User: The target is glycerophosphoryl diester phosphodiesterase from Pseudomonadota.

Target sequence: MPRGLLLDTLWSGWLETALTLDCIAVVCNQDLWDGSSVTQARSAGLRLLAYTVNDEWAAQRLTALGIDGIITDRVDLFAPAAG

Starting minibinder: MKVREVPFEVLALKLKEVDRKLKSLSVEVRFRDENGEERTRVVELDLSREEEEVEGEGFKVTFRRGSSSSSYYIVVERLRDGEVRKKLIKLNLS

Predicted starting complex, target first:
Amino acid sequence: MPRGLLLDTLWSGWLETALTLDCIAVVCNQDLWDGSSVTQARSAGLRLLAYTVNDEWAAQRLTALGIDGIITDRVDLFAPAAG
Amino acid sequence: MKVREVPFEVLALKLKEVDRKLKSLSVEVRFRDENGEERTRVVELDLSREEEEVEGEGFKVTFRRGSSSSSYYIVVERLRDGEVRKKLIKLNLS
């Protein structure tokens, strides 16, 4: 079964470990995503997620980097408005 | 009075893909029970539906598709002693 590797830091060997475990996603603290880390994970074919994104400015930065998803406490900010 | 959080973490998201189409999503959460022990729970959602709601002891997971065919909204709620904590997993998987 595919897995997502959850990371609070980019410790040595994080990418190799994700691939060894057959992960399809990496879930990182939002501050760990930048051009370099995104490029590394995306080159390995991984989906990229960030946690915990509670600020619209942070969400915009992550979207510009190409992040595939977020985990947020701010359901009111990021869920679609009830119709 | 102490402020008590009813915290939980989304530990893993697992996707099942058949013929390049997403069929299911598994959400694994980590939380502390009332005894302070760390526990995990896995909830599996059927992505072929427009909506789905699954309820386990202390957790409720609601899935809804967005207006885009690649947008997914998963709300995970933890219910404890009348208090509710929610997290949203928002995915755009094209």

All structures and outcomes here are computed predictions, untested by experiment.

Would S48E+K90F help or hurt the interaction with the target?

Advisor: Neither, the predictions say, so the starting design stays the running best. Binder loop position 48 has no lasting target contact with either residue. In strand 7, F90 keeps the backbone hydrogen bond to target I70 and adds packing against it, without evident benefit.

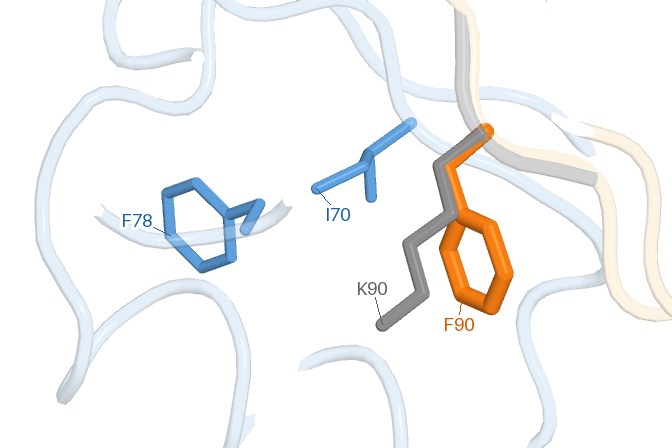
K90F near target I70 and F78, with the old side chain gray, the new one orange and target residues blue. Throughout, dashed lines are the polar contacts of just the one model drawn; the description keeps to bonds found in a majority of the models.

User: Is the V75I+L93W variant a weaker or stronger partner for the target?

Advisor: Stronger, it is predicted, and it becomes the running best. The binder's I75, in strand 6, reaches the target's own V75, which the shorter valine does not. Loop residue W93 lies against target R47 and D68, as leucine does, but offers a broader surface. Either could help, even though binder L91 loses contact with target L49.

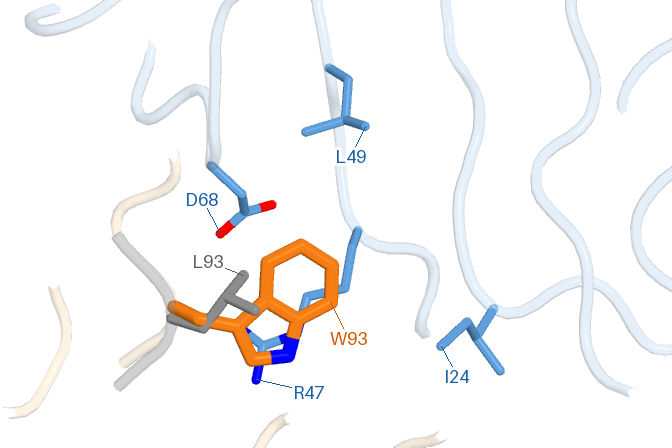
L93W with target I24, R47, L49 and D68.

User: Explain whether P7D+L15Y+E17W gains or loses affinity compared with the running best.

Advisor: It loses predicted affinity and is set aside. Binder loop residue D7 gives up proline's contact with target Y51. In strand 1, Y15 still meets target I24, while W17 trades a salt bridge with target R47 for packing on I24. Losing the charge pair or the proline contact may be the cost.

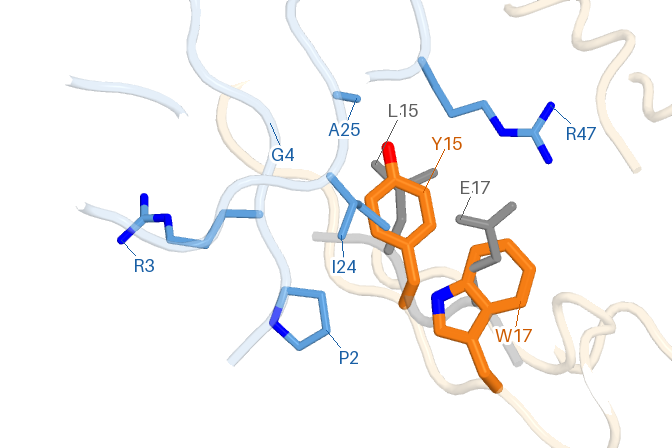
L15Y and E17W near target P2, I24, A25 and R47.

User: Would swapping the running best for the L11I+K14F+L15F variant improve our hit?

Advisor: Yes, a predicted improvement, and these strand 1 replacements carry forward. Binder I11 only grazes target L6. F14 covers target M1 and R3 without lysine's positive charge. F15 extends leucine's contact with target I24 to A25 and L49, and gains a backbone hydrogen bond to P2. Better coverage of this nonpolar patch plausibly helps, though no single replacement can claim the gain.

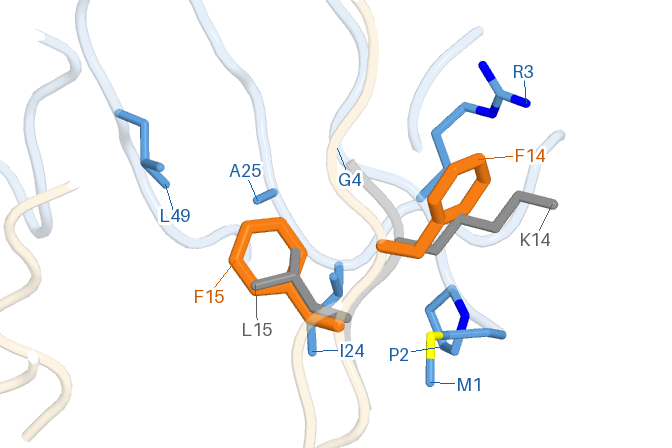
L15F and K14F among target M1, P2, R3, I24, A25 and L49.

User: Is the binder worse after A12G+S24A than the running best is?

Advisor: No, it is predicted to bind better, making this the new running best. Binder G12, in strand 1, merely brushes target L6. In strand 2, A24 rests against target M1, where serine has no stable contact. A small nonpolar group suits methionine, but binder F15 also loses target A25, so the contacts explain the gain only partly.

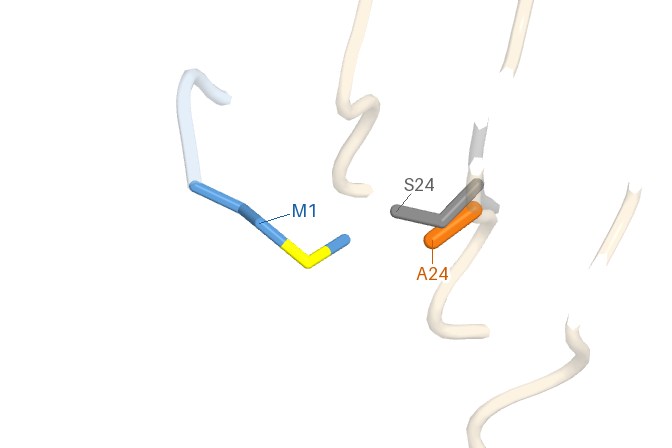
S24A beside target M1.

User: Would R64Y+V75W+W93Y, with that tryptophan replacing the current I75, help or hurt?

Advisor: Hurt, and badly, in the prediction. Binder Y64, in strand 5, and W75 both settle against target P80, while binder L88 loses target A79. Y93 hydrogen-bonds to target R47 but lacks tryptophan's contact with I24. The new rings may crowd the region around P80, and the smaller ring at 93 may cost useful packing.

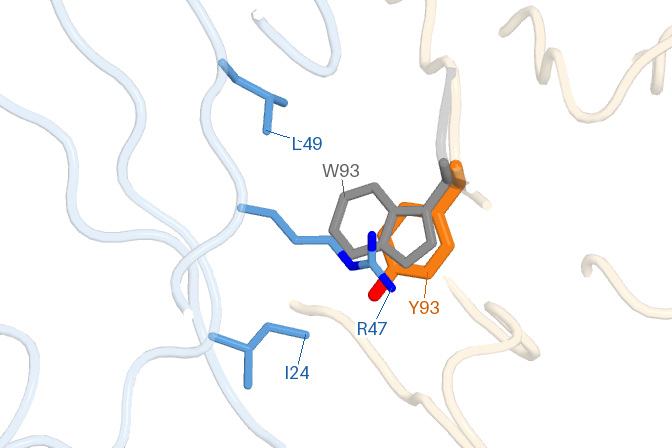
W93Y with target I24, R47 and L49.

User: Is the S26P+L88Y variant a weaker or stronger partner?

Advisor: Much weaker, by prediction. In strand 7, binder Y88 keeps leucine's contacts with target T72, F78 and A79, adds V75 and P80, and hydrogen-bonds to the F78 backbone. Yet binder L13 loses its backbone bond to target G4. Proline lacks an amide hydrogen, so P26 may distort strand 2; alternatively, tyrosine may be too bulky.

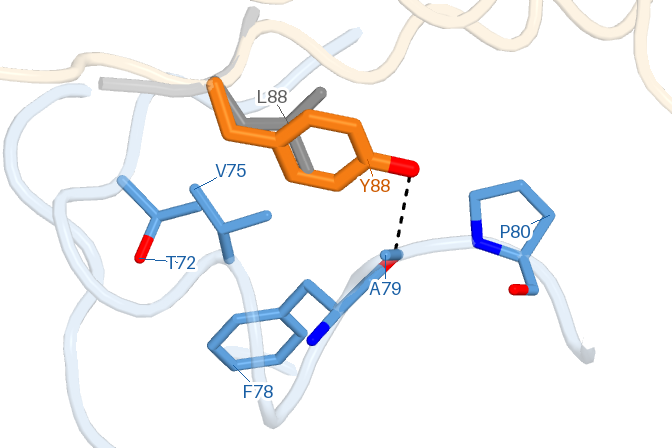
L88Y among target T72, V75, F78, A79 and P80.

User: Does F14R+K90L gain or lose affinity relative to the running best?

Advisor: Neither; predicted affinity is conserved, and the running best stands. Binder R14 still lies along target M1 and R3, adds P2 and hydrogen-bonds to the M1 backbone, perhaps offsetting repulsion from R3. L90, like F90 earlier, adds packing on target I70 with no apparent reward.

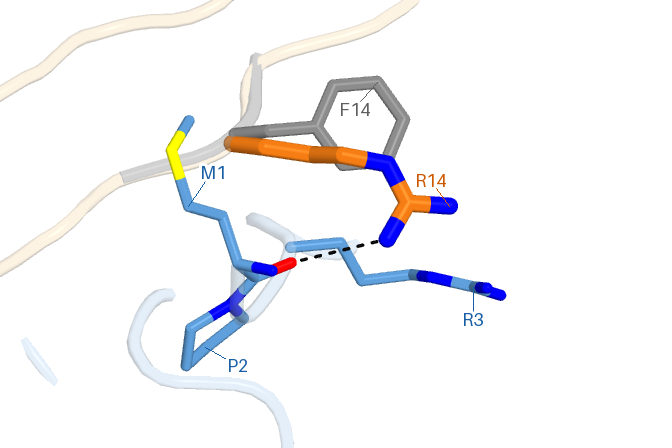
F14R beside target M1, P2 and R3.

User: Would switching to F15W+E17R+E44D improve our hit?

Advisor: No, it is a large predicted setback. Binder W15 keeps target P2 and I24 and reaches R3 and A25. R17, however, loses glutamate's salt bridge to target R47 and most of its contact with I24. In strand 3, D44 drops a faint contact with target M1. Reversing the charge near R47 is a likely culprit, though tryptophan's bulk may contribute.

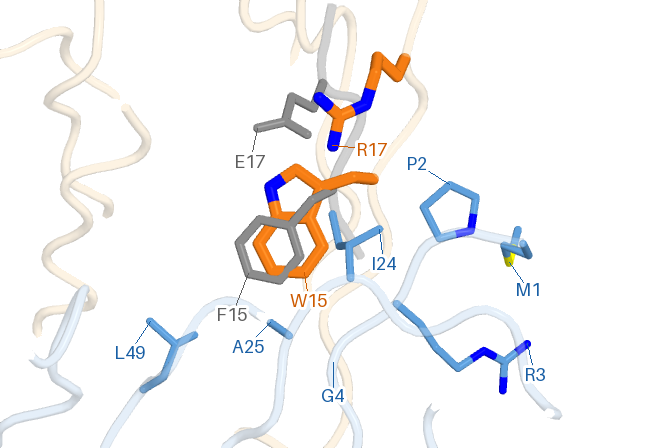
F15W and E17R near target M1, P2, R3, I24 and A25.

User: Is the binder worse after R20A+Y73E+K86S?

Advisor: No, it is expected to bind about the same and is not kept. Binder loop residue A20 removes a positive charge near target R47, while E73, in strand 6, gives up tyrosine's packing on target A79 and P80. S86, like lysine, only skims target D73 and V75. A gain and a loss may cancel, or none may matter much.

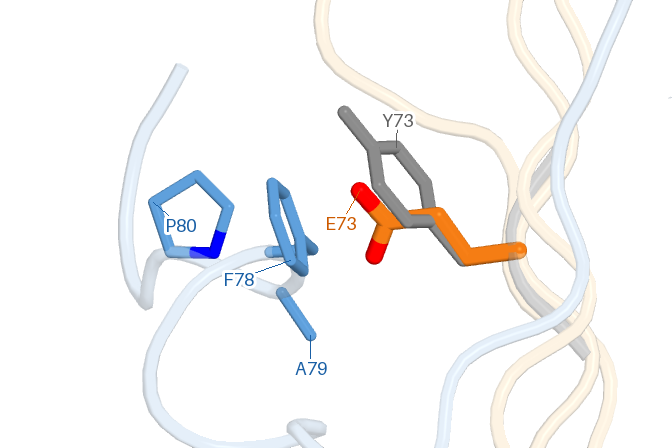
Y73E near target F78, A79 and P80.

User: Would A24R+S94R help or hurt the interaction?

Advisor: Neither, as modelled, so nothing carries forward. Binder R24 contacts target M1 just as alanine does, presumably through its hydrocarbon portion. Terminal residue 94 bonds to target R47 through its backbone, which arginine supplies as readily as serine.

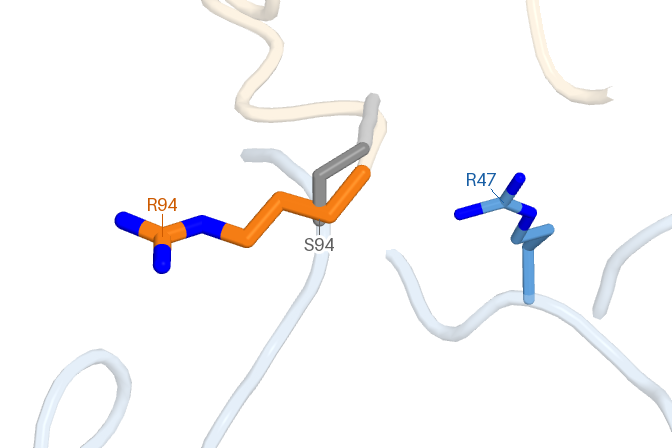
S94R beside target R47.

User: Is the F15L+W93Y variant a weaker or stronger partner?

Advisor: Weaker, the predictions suggest. Binder L15 retains the backbone bond to target P2 and the packing on I24. Y93 stays on target R47 but again leaves I24, and binder A24 loses target M1. Both replacements shrink side chains around target I24, so poorer coverage there is a reasonable guess.

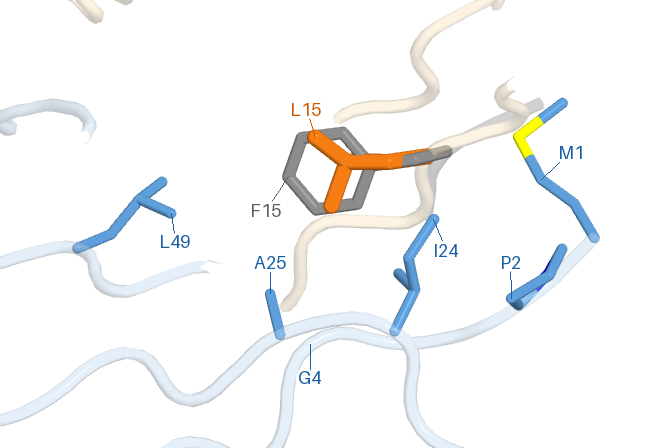
F15L with target P2, I24, A25 and L49.

User: Explain whether F15I+R85K gains or loses affinity.

Advisor: Neither; computed affinity holds, and the running best is unchanged. Binder I15 preserves the contacts with target P2 and I24, so an aromatic ring seems optional here. In strand 7, K85 loses arginine's salt bridge to target D73, perhaps tolerably because binder K87 also pairs with D73.

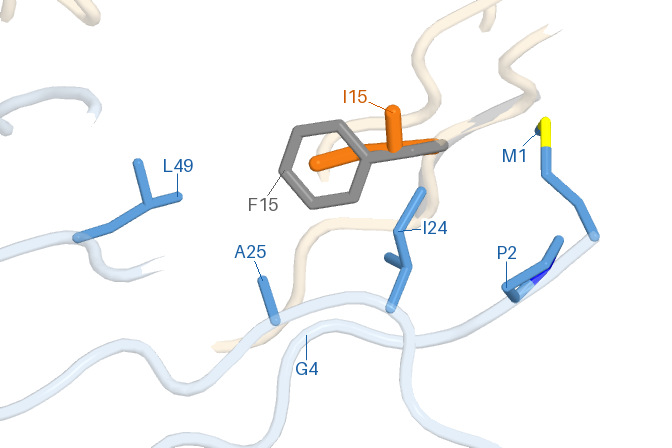
F15I with target P2, I24, A25 and L49.

User: Would adopting K87R+L88D improve our hit?

Advisor: No, the prediction is a major setback. Binder R87 maintains the salt bridge to target D73. D88 keeps the backbone bond to target T72 but loses leucine's packing on T72, F78 and A79, touching V75 instead. Putting a carboxylate in this largely nonpolar site probably does the damage, since it must shed water with little compensation.

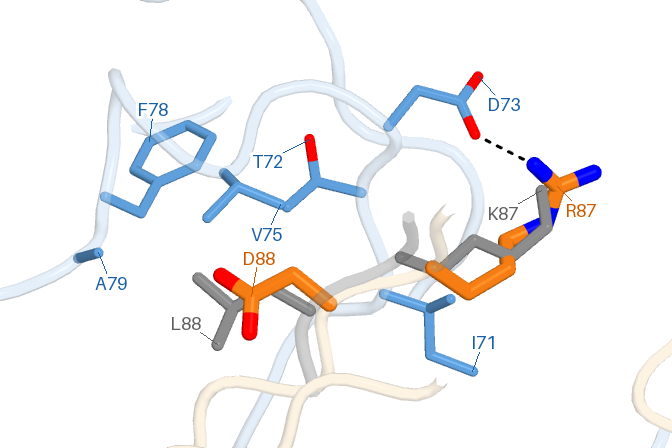
L88D and K87R among target T72, D73, V75, F78 and A79.

User: Does L13F+L25Y+K87R leave a worse binder than the running best?

Advisor: Yes, predicted binding is far worse. Binder F13 keeps target G4 and V27 and adds I71, which R87 also touches while still pairing with D73. Y25, in strand 2, has no lasting target contact. Meanwhile binder K16 and A24 lose target M1, and binder E17 loses I24. The larger rings may displace neighboring residues, but the contacts single out no cause.

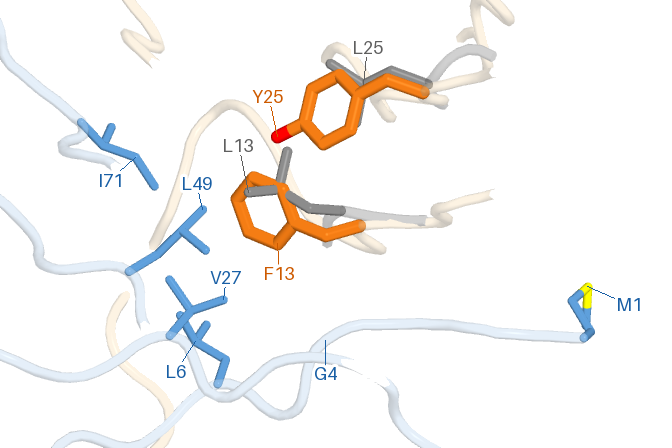
L13F and L25Y near target M1, G4, V27 and I71.

User: Would F15L+K16V help or hurt?

Advisor: Hurt, according to the predictions. Binder L15 holds its contacts, but the shorter V16 no longer reaches target M1. Binder A24 also loses M1, and both E17 and W93 come off target I24. Both F15L variants fare worse while the F15I variant holds level, so shape may matter at 15, although the accompanying replacements could be responsible.

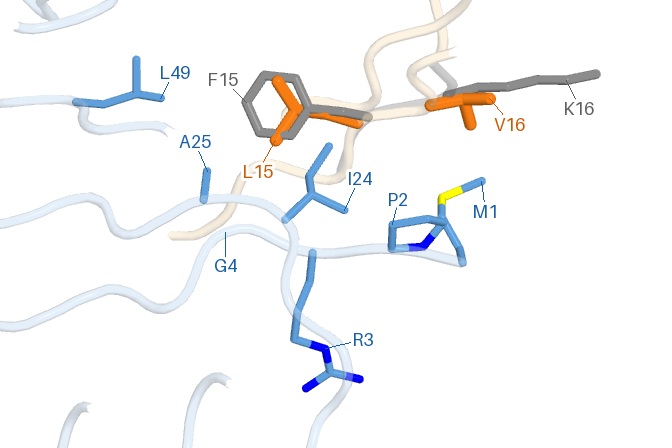
F15L and K16V near target M1, P2, R3 and I24.

User: Is the L13D+K16R variant a weaker or stronger partner?

Advisor: Weaker, in the model, and the binder shifts position. Its D13 loses both the backbone bond to target G4 and the packing on V27, only grazing L6. R16 loses target M1. Aspartate suits neither a strand nor a nonpolar neighbor, which could explain the movement.

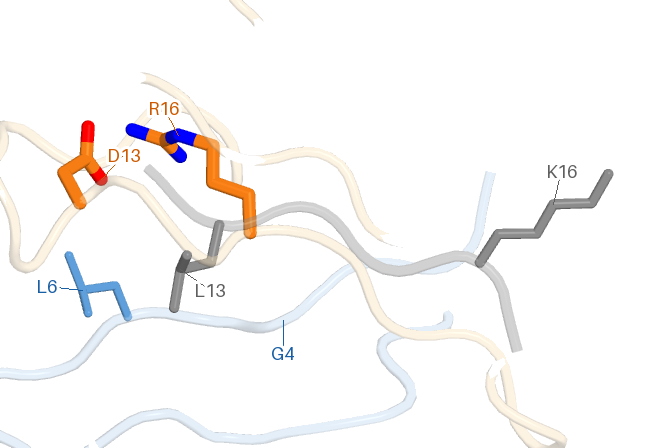
L13D and K16R near target G4 and L6, with the old binder overlaid on the new pose.

User: Does E17R+L88R gain or lose affinity compared with the running best?

Advisor: It loses a great deal of predicted affinity. Binder R17 again forfeits the salt bridge to target R47. R88 hydrogen-bonds to the backbones of target V75 and F78, but loses A79 and brings charge into a nonpolar site. Either replacement could account for the drop.

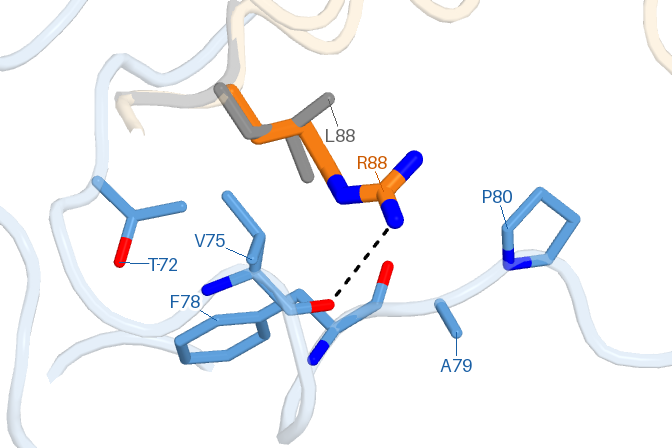
L88R among target T72, V75, F78, A79 and P80.

User: Which design is best overall, and what does this target want?

Advisor: The best is the running best established by A12G+S24A. It carries L11I+A12G+K14F+L15F+S24A+V75I+L93W and is predicted to bind far better than the start, with a confidently modelled interface.

Final sequence: MKVREVPFEVIGLFFKEVDRKLKALSVEVRFRDENGEERTRVVELDLSREEEEVEGEGFKVTFRRGSSSSSYYIIVERLRDGEVRKKLIKLNWS

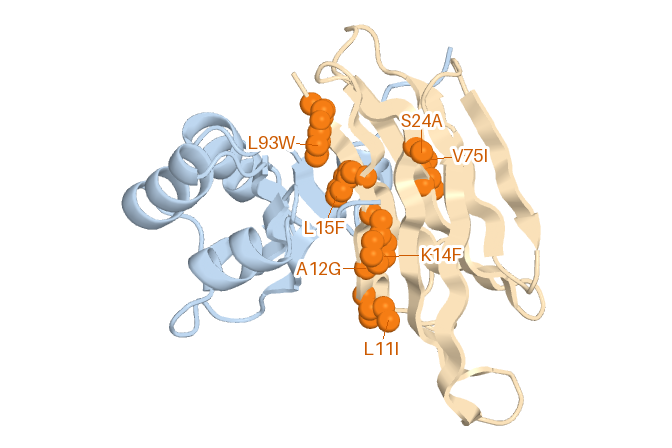
The final complex, with the target pale blue, the binder pale orange and side chains that differ from the start as orange spheres.

The predictions favor a binder gripping through two strands. Binder L13 and F15 form backbone bonds with target G4 and P2, while binder L88, K90 and N92 do so with target T72, I70 and D68.

Around that framework, they favor well-fitted nonpolar side chains: leucine at binder 13 against target V27, phenylalanine or isoleucine at 15 against I24, leucine at 88 against F78 and A79, isoleucine at 75 against target V75, and tryptophan at 93 against I24 and R47. They also favor glutamate at 17 facing target R47 and a positive residue at 87 facing D73. Binder positions 14, 24, 73, 85, 90 and 94 look more permissive.

The predictions argue against charge or extra bulk at binder 13 and 88, losing the acid at 17, tyrosine at 93 and proline in strand 2. These are inferences, since the replacements always come in combination, and several variants that add contacts still fare worse.